# Nanobody substitutions against a DUF2945 domain-containing protein

The target is a DUF2945 domain-containing protein from Actinomadura bangladeshensis.

Target sequence: MEQFSVGDHVRWNSEAGYVEGVIIKKHTKDVEYKGHMRRCSKDDPQYEIQSDKTDHVAMHKGKALTKL

Starting nanobody, numbered sequentially along the chain: QVQLVESGGGLVQAGGSLRLSCAASGRLSIVFNMGWFRQAQGKEREFVATIRLKDGSTYYTNSVKGRFTISRDDATNTVYLQMNSLKPEDTAIYYCAASLRRLKENTMLEDDVNYWGQGTQVTVSS

The two are predicted to dock like this:
């Protein structure tokens, strides 16, 4: 499973097409995020990503991300 | 990677002034906010001041408003904290902080901080 680090620049697919951003947090334990429980582990973490163009912060698993 | 190195701490008498410096290096293009936190002995680290690098807007905790000024020098990638009218209650280790998050309220929580400096001691004698 590909893993990423805080500070990595990544791309993912959104409703509006591909978007880019910078990883700002890596979650390796379950976490509540925007009212929803997100399952996370050391082997399958989820990442918070600060969008390059907006104030939006997204949460995705590593398989949804491509390192730029 | 972003590295932050603080300097300018020391011993000063109440009513005095100090200027702290935070030299930043590394991948600075991804940093949106820089700021200062402080930690007094036996207490939790608390927010002091922040500056948004995009537009230079600033925000201060209430106890330092009017006495402390955060500023930056883009040419040297250095952020400063000018501390005037110092009180013994300002005694603490001061930490430079950098956040990769675009902060909505121009404040910085400890959880928003991605990179910390090692800290510089400020001691204000009465």
């Amino acid at each position: 499973m590909e893993q990423f680090s805080v500070g990595d620049h990544v791309r993912w697919n959104s409703e509006a097409g591909y978007v880019e951003g910078v990883i700002i947090k890596k979650h390796t334990k379950d976490v509540e995020y925007k009212g929803h429980m997100r399952r996370c582990s050391k082997d399958d973490p989820q990442y918070e990503i600060q969008s390059d163009k907006t104030d939006h912060v997204a949460m995705h698993k590593g398989k949804a991300l491509t390192k730029l | 990677q972003v590295q932050l190195v603080e300097s300018g701490g020391g011993l000063v008498q109440a009513g005095g002034s100090l200027r702290l410096s935070c030299a930043a290096s590394g991948r600075l293009s991804i940093v949106f906010n820089m700021g200062w936190f402080r930690q007094a002995q036996g207490k939790e680290r608390e927010f002091v001041a922040t500056i948004r690098l995009k537009d230079g807007s600033t925000y201060y905790t209430n106890s330092v408003k009017g006495r402390f000024t955060i500023s930056r020098d883009d040419a040297t990638n250095t952020v400063y904290l000018q501390m005037n009218s110092l009180k013994p209650e300002d005694t603490a280790i001061y930490y430079c902080a950098a956040s990769l998050r675009r902060l909505k309220e121009n404040t910085m929580l400890e959880d928003d901080v991605n990179y910390w400096g090692q800290g510089t001691q400020v001691t204000v004698s009465s």

All structures and binding outcomes here are computed predictions, not measurements.

## N106E

The binder's N106, in CDR3, has no lasting contact with the target. Does N106E reduce the binder's predicted affinity?

No, it leaves it about as is, and the starting design remains the incumbent. E106 also stays clear of the target, which may explain why the added charge matters little. Elsewhere, the binder's K104 comes to rest against the target's D55.

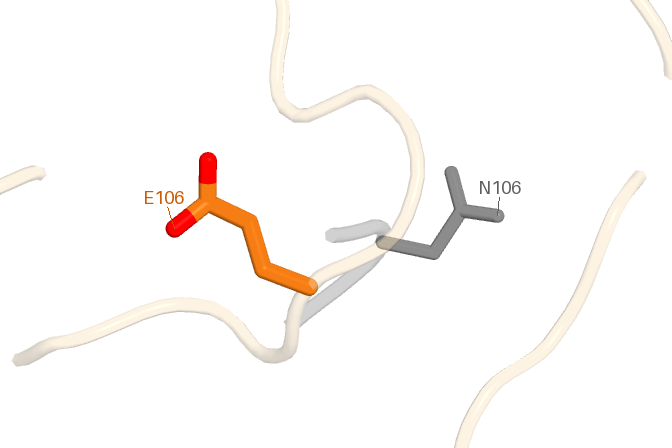
N106E, with the old binder laid onto the new pose, the old side chain gray, the new one orange, and no target residue (otherwise blue) near enough to draw. Throughout, dashed lines are the polar contacts of just the one model drawn; a bond that most other predictions lack is treated as absent in the text.

## I30L/N114L

The binder's I30, in CDR1, lies against the target's G7 and V22. Its N114, in CDR3, touches the target's V6 and hydrogen-bonds to the backbone of I24. For predicted binding, is I30L/N114L an upgrade or a downgrade?

A large downgrade. The candidate has no reliable modelled pose. Leucine cannot make asparagine's side-chain hydrogen bond, a plausible cost, but this pair does not separate the effects of its substitutions.

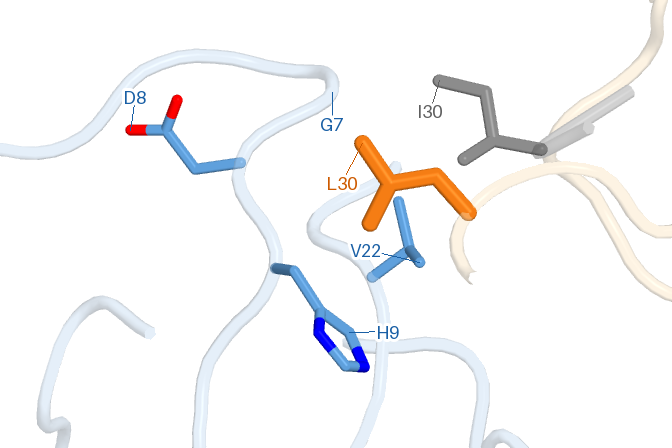
I30L with the target's G7, D8, H9 and V22.

## L100I

The binder's L100, in CDR3, grazes the target's V6, G7, V22, I23, I24 and Q50. What is the predicted consequence of L100I for target engagement?

Probably much weaker engagement. The binder can no longer be placed with confidence. Isoleucine is similarly hydrophobic but branches nearer the backbone, so shape may matter here more than such light contacts suggest.

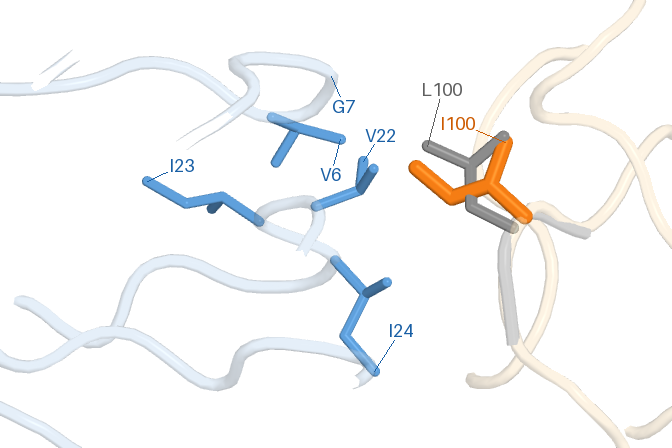
L100I with the target's V6, G7, V22, I23 and I24.

## L100F/R102N

Along with L100 and its light contacts, this candidate replaces the binder's R102, also in CDR3. That arginine lies along the target's Q50, T54 and D55, hydrogen-bonding to Q50 through its own backbone and also to the backbone of D52. Does L100F/R102N strengthen predicted binding?

No, modelled binding gets weaker, and the pose is uncertain. Phenylalanine may be too bulky, or asparagine too short and polar to replace arginine's packing. Either or both could be responsible.

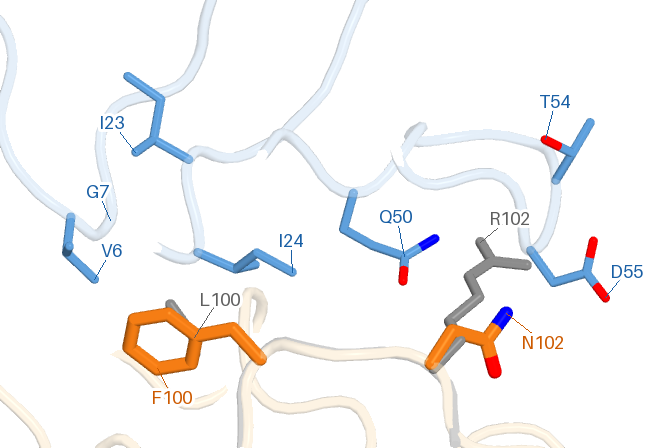
L100F/R102N with the target's V6, G7, I23, I24, Q50, T54 and D55.

## R102T

Here only the binder's R102 changes, the residue that stretches from the target's Q50 to its D52–D55 loop. Is the interaction likely to be reinforced by R102T?

No, it is predicted to be undermined, and no trustworthy pose emerges. Threonine is short and branches next to the backbone, so it may be unable to lie along the loop.

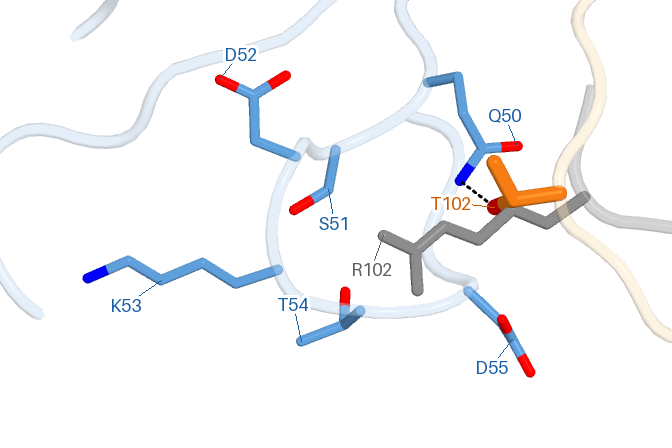
R102T with the target's Q50 through D55.

## R102L

The incumbent's R102 still contacts the target's Q50, D52, T54 and D55. If R102L were the only difference, would predicted binding remain the same?

Yes, roughly, so the incumbent stays. L102 keeps the backbone hydrogen bond to the target's Q50 and touches D55, while the binder's F32 settles against Q50. The bond to the target's D52 is lost. Leucine may stand in for arginine's hydrocarbon stem, which suggests that a positive charge is not essential in this design.

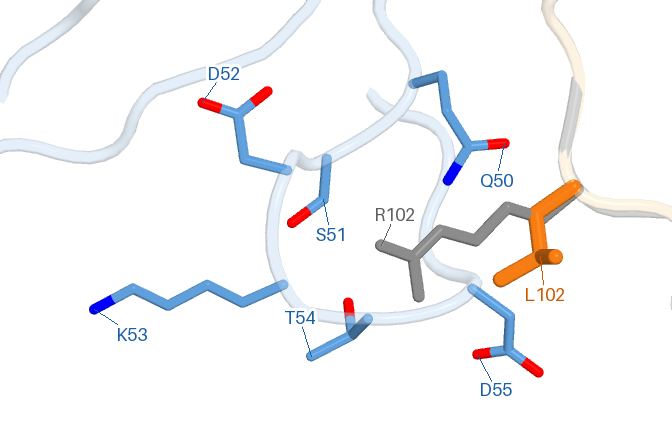
R102L with the target's Q50 through D55.

## Y115I

The binder's Y115, at the end of CDR3, only brushes the target's V6 and G7. Does Y115I reduce predicted affinity?

Yes, it reduces it sharply, leaving no dependable pose. The slight contacts do not explain so large an effect. The aromatic ring may support the shape of CDR3 itself.

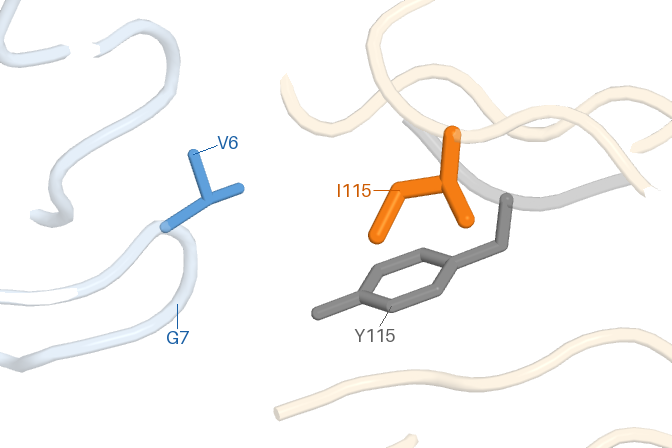
Y115I with the target's V6 and G7.

## F32N

The binder's F32, in CDR1, makes glancing contact with the target's Q50. For predicted binding, is F32N an upgrade or a downgrade?

An upgrade, and this candidate becomes the incumbent. N32 touches the target's Q50 just as lightly, and the binder's K104 now rests against the target's D55. A smaller, polar residue may let the loops settle better. The K104 contact is not a sufficient explanation, since it also appears with N106E without benefit.

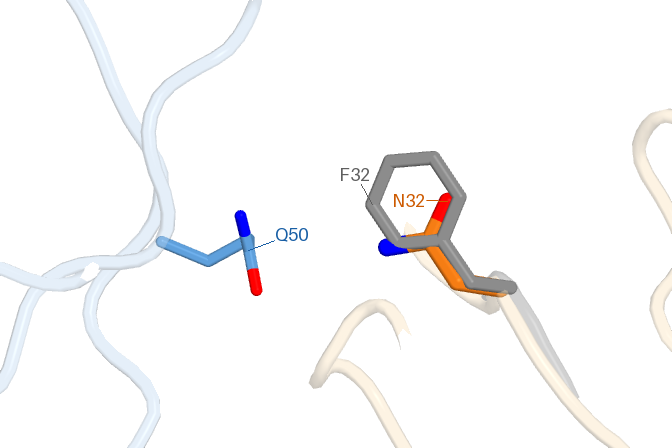
F32N with the target's Q50.

## R52Y/N106E

Neither the binder's R52, in CDR2, nor its N106 holds a contact with the target. What is the predicted consequence of R52Y/N106E for engagement?

Probably stronger engagement, and both substitutions join F32N in the incumbent. The new residues stay off the target too, but the binder's R102 regains its contact with the target's T54, suggesting an indirect effect on CDR3. N106E alone is neutral in the starting design, which hints at a role for R52Y, but that substitution is never tested alone.

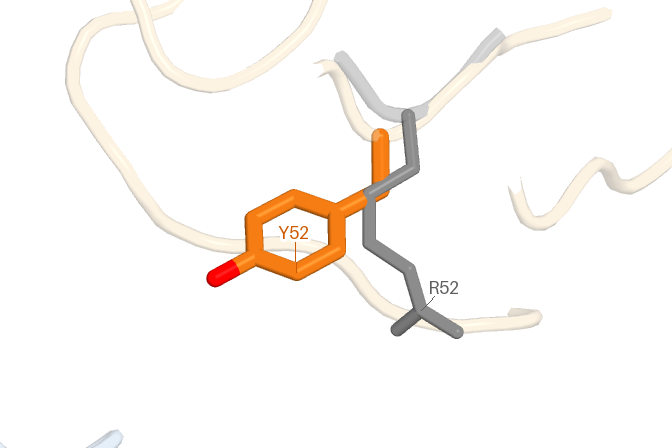
R52Y, with no target residue near enough to draw.

## N32Q/N114Y

The incumbent's N32 skims the target's Q50, and its N114 hydrogen-bonds to the backbone of the target's I24. Does N32Q/N114Y strengthen predicted binding?

No, modelled binding gets far weaker, with no credible pose. Tyrosine is probably too large to reproduce asparagine's close approach to the target backbone, although the longer side chain at binder position 32 could also contribute.

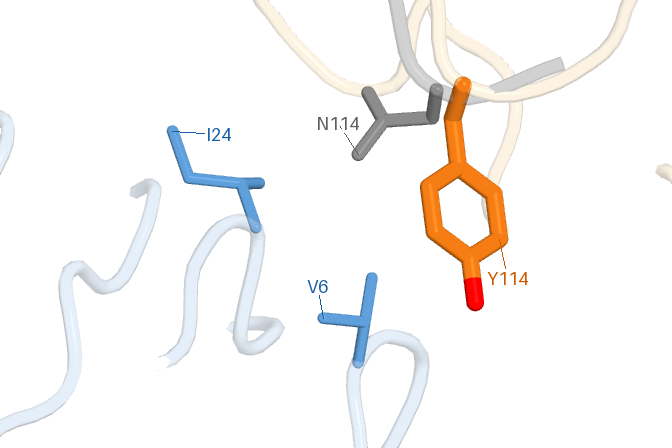
N114Y with the target's V6 and I24.

## I30L

In the incumbent, the binder's I30 sits against the target's V22. Is the interaction likely to be reinforced by I30L alone?

No, it is predicted to be undermined. L30 touches both V22 and G7 of the target, so lost contact does not explain the result. Isoleucine's branching may better suit this strand surface or the shape of CDR1.

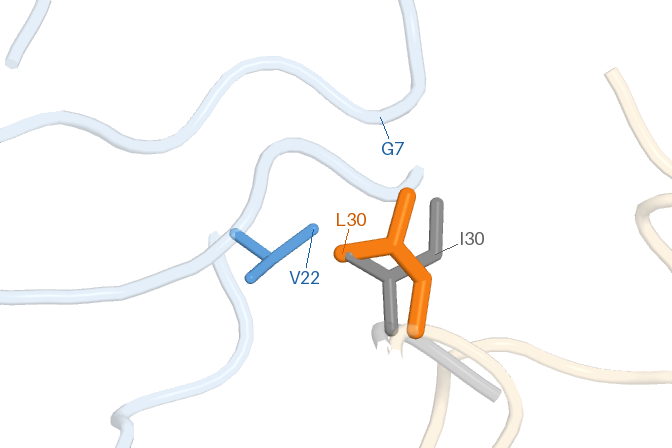
I30L with the target's G7 and V22.

## R101S

The binder's R101, in CDR3, leans on the target's I24. In the starting design it also forms a salt bridge with the target's E48, close to the like-charged K25. If R101S were the only difference from the incumbent, would predicted binding remain the same?

No, it would fall steeply, and the pose becomes unreliable. Serine probably has too little length to cover the target's I24, and it has no charge to offer E48.

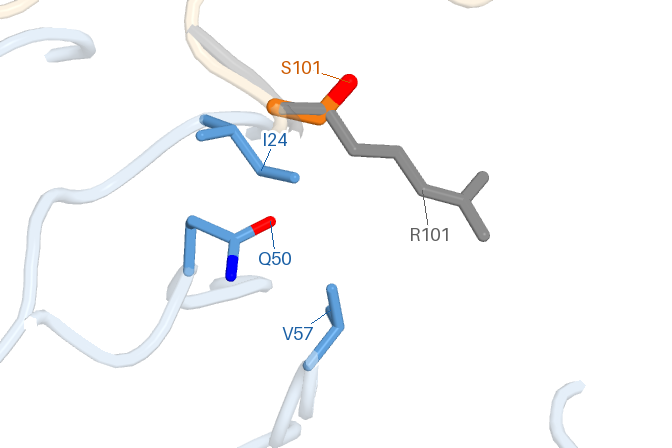
R101S with the target's I24, Q50 and V57.

## R102P

The incumbent's R102 lies along the target's Q50, T54 and D55, hydrogen-bonds to Q50 and the D52 backbone, and now forms a salt bridge with D55. Does R102P reduce predicted affinity?

Yes, greatly, and no convincing pose remains. Proline has no backbone NH and restricts the chain, so it may disrupt the backbone bond to the target's Q50 that both arginine and leucine make. It also cannot pair with the charge on D55.

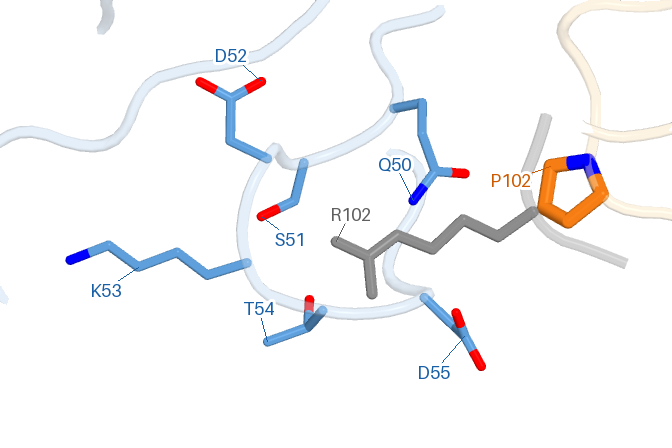
R102P with the target's Q50 through D55.

## N114R

The binder's N114 hydrogen-bonds to the backbone of the target's I24. For predicted binding, is N114R an upgrade or a downgrade?

A large downgrade, with the binder's placement left in doubt. Arginine can donate hydrogen bonds, but is probably too long for this one. This single substitution shows that the position is sensitive, consistent with the paired candidates carrying leucine or tyrosine here.

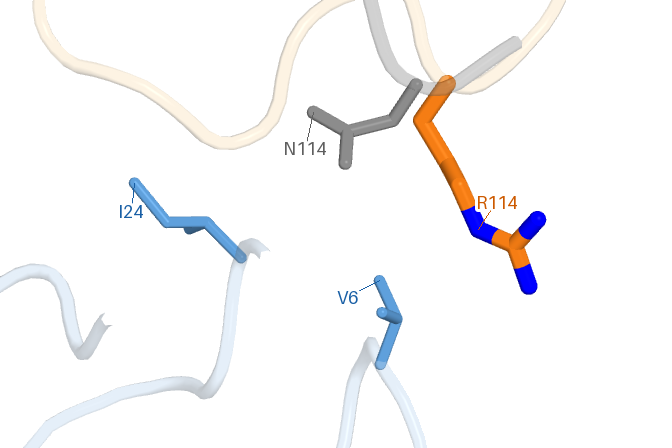
N114R with the target's V6 and I24.

## S99A

The binder's S99, near the start of CDR3, makes no persistent contact with the target. What is the predicted consequence of S99A for engagement?

Probably stronger engagement, and S99A is added to the incumbent. A99 does not engage the target either, so direct contact cannot explain the gain. Removing the hydroxyl may help position the neighboring binder residues L100, R101 and R102.

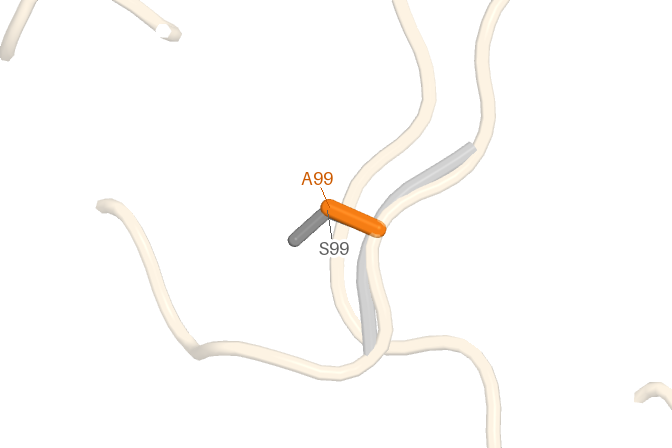
S99A, with no target residue near enough to draw.

## L28T

The binder's L28, in CDR1, has no regular contact with the target. Does L28T strengthen predicted binding?

No, modelled binding stays about the same, and the incumbent keeps leucine. T28 also stays off the interface, which probably explains why a smaller, more polar side chain is tolerated.

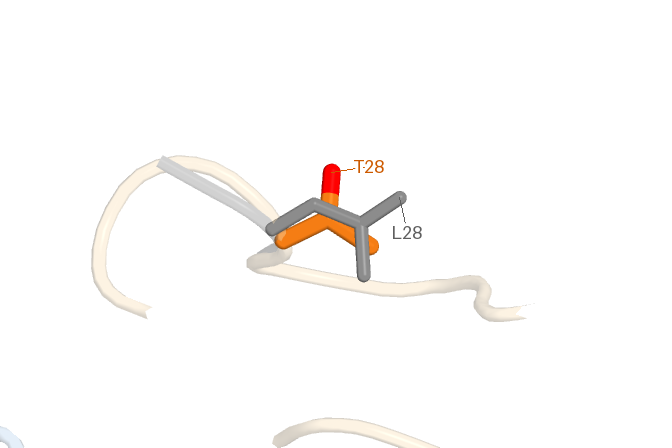
L28T, with no target residue near enough to draw.

## R102Y

The incumbent's R102 lies along the target's Q50, T54 and D55. It hydrogen-bonds to Q50 and to the backbones of D52 and T54, and forms a salt bridge with D55. Is the interaction likely to be reinforced by R102Y?

No, it is predicted to be severely undermined. Y102 keeps the packing and the backbone bond to the target's Q50, but loses the bonds to D52 and T54 and the salt bridge. The binder's K104 loses its own salt bridge to the target's D55. A rigid, neutral ring apparently cannot sustain this polar network. Leucine's earlier tolerance comes in a design without these salt bridges, and may also reflect its smaller size.

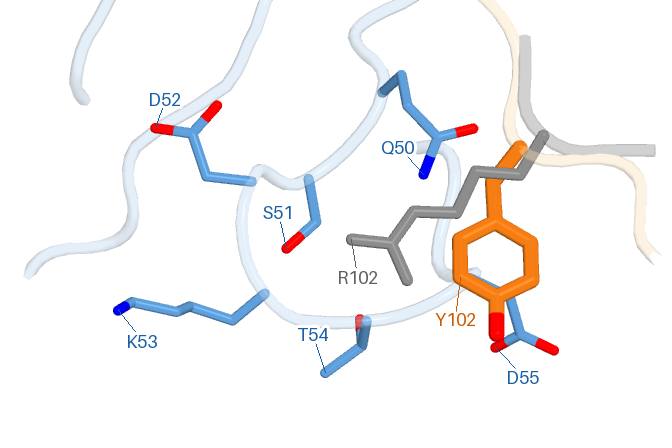
R102Y with the target's Q50 through D55.

## I30L

With S99A now in the incumbent, the binder's I30 still rests on the target's V22. If I30L were the only difference, would predicted binding remain the same?

No, it would decrease. L30 keeps the contact with V22, but the binder's R102 no longer lies against the target's T54. The loss in both backgrounds suggests that side-chain shape here affects how the whole binder sits.

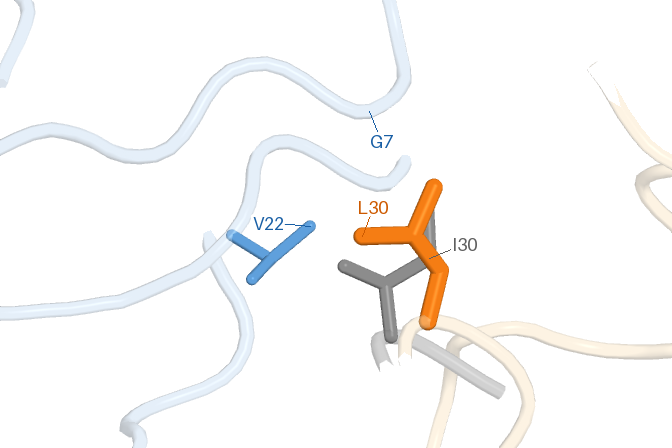
I30L with the target's G7 and V22.

## The resulting design

The best design carries F32N/R52Y/S99A/N106E. It is predicted to bind far better than the starting nanobody, though its modelled interface is only moderately confident.

Final sequence: QVQLVESGGGLVQAGGSLRLSCAASGRLSIVNNMGWFRQAQGKEREFVATIYLKDGSTYYTNSVKGRFTISRDDATNTVYLQMNSLKPEDTAIYYCAAALRRLKEETMLEDDVNYWGQGTQVTVSS

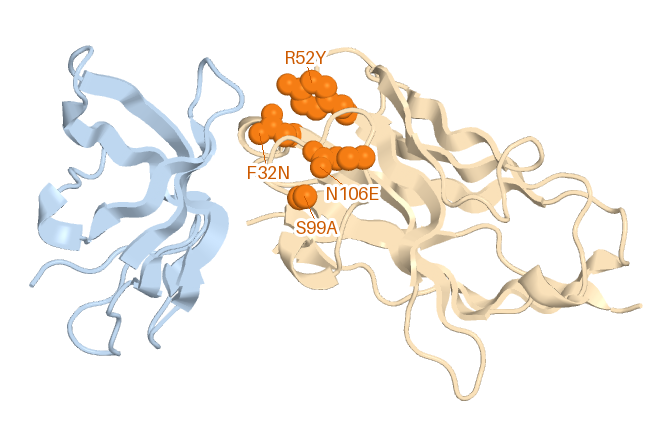
The whole final complex, with the target pale blue, the binder pale orange and the side chains that differ from the start as orange spheres.

## What the predictions favor against this target

The predictions favor a binder that covers the target's V22–K25 strand and offers positive charge to its acidic residues, mainly through CDR3. Binder L100 and R101 lie against the target's I24, where leucine's shape and arginine's length appear to matter, and R101 also pairs with E48. At binder position 102, arginine bonds to the target's Q50 and the backbones of D52 and T54, and joins binder K104 in forming salt bridges to D55.

Binder position 114 favors asparagine, short and polar, for the bond to the target's I24 backbone. Position 30 favors isoleucine against the target's V22, and position 115 favors tyrosine despite its light contact. Binder R27 bonds to the target's G7 backbone and binder D111 pairs with the target's K25, though neither is tested by substitution.

The predictions argue against threonine, proline or tyrosine at binder position 102, serine at 101, larger residues at 114 and isoleucine at 115. Even exchanging leucine and isoleucine at 30 or 100 is costly. The predicted gains come from keeping the contact residues and changing those at or beyond the edge of the interface: a small polar residue at 32, alanine at 99, and Y52 together with E106.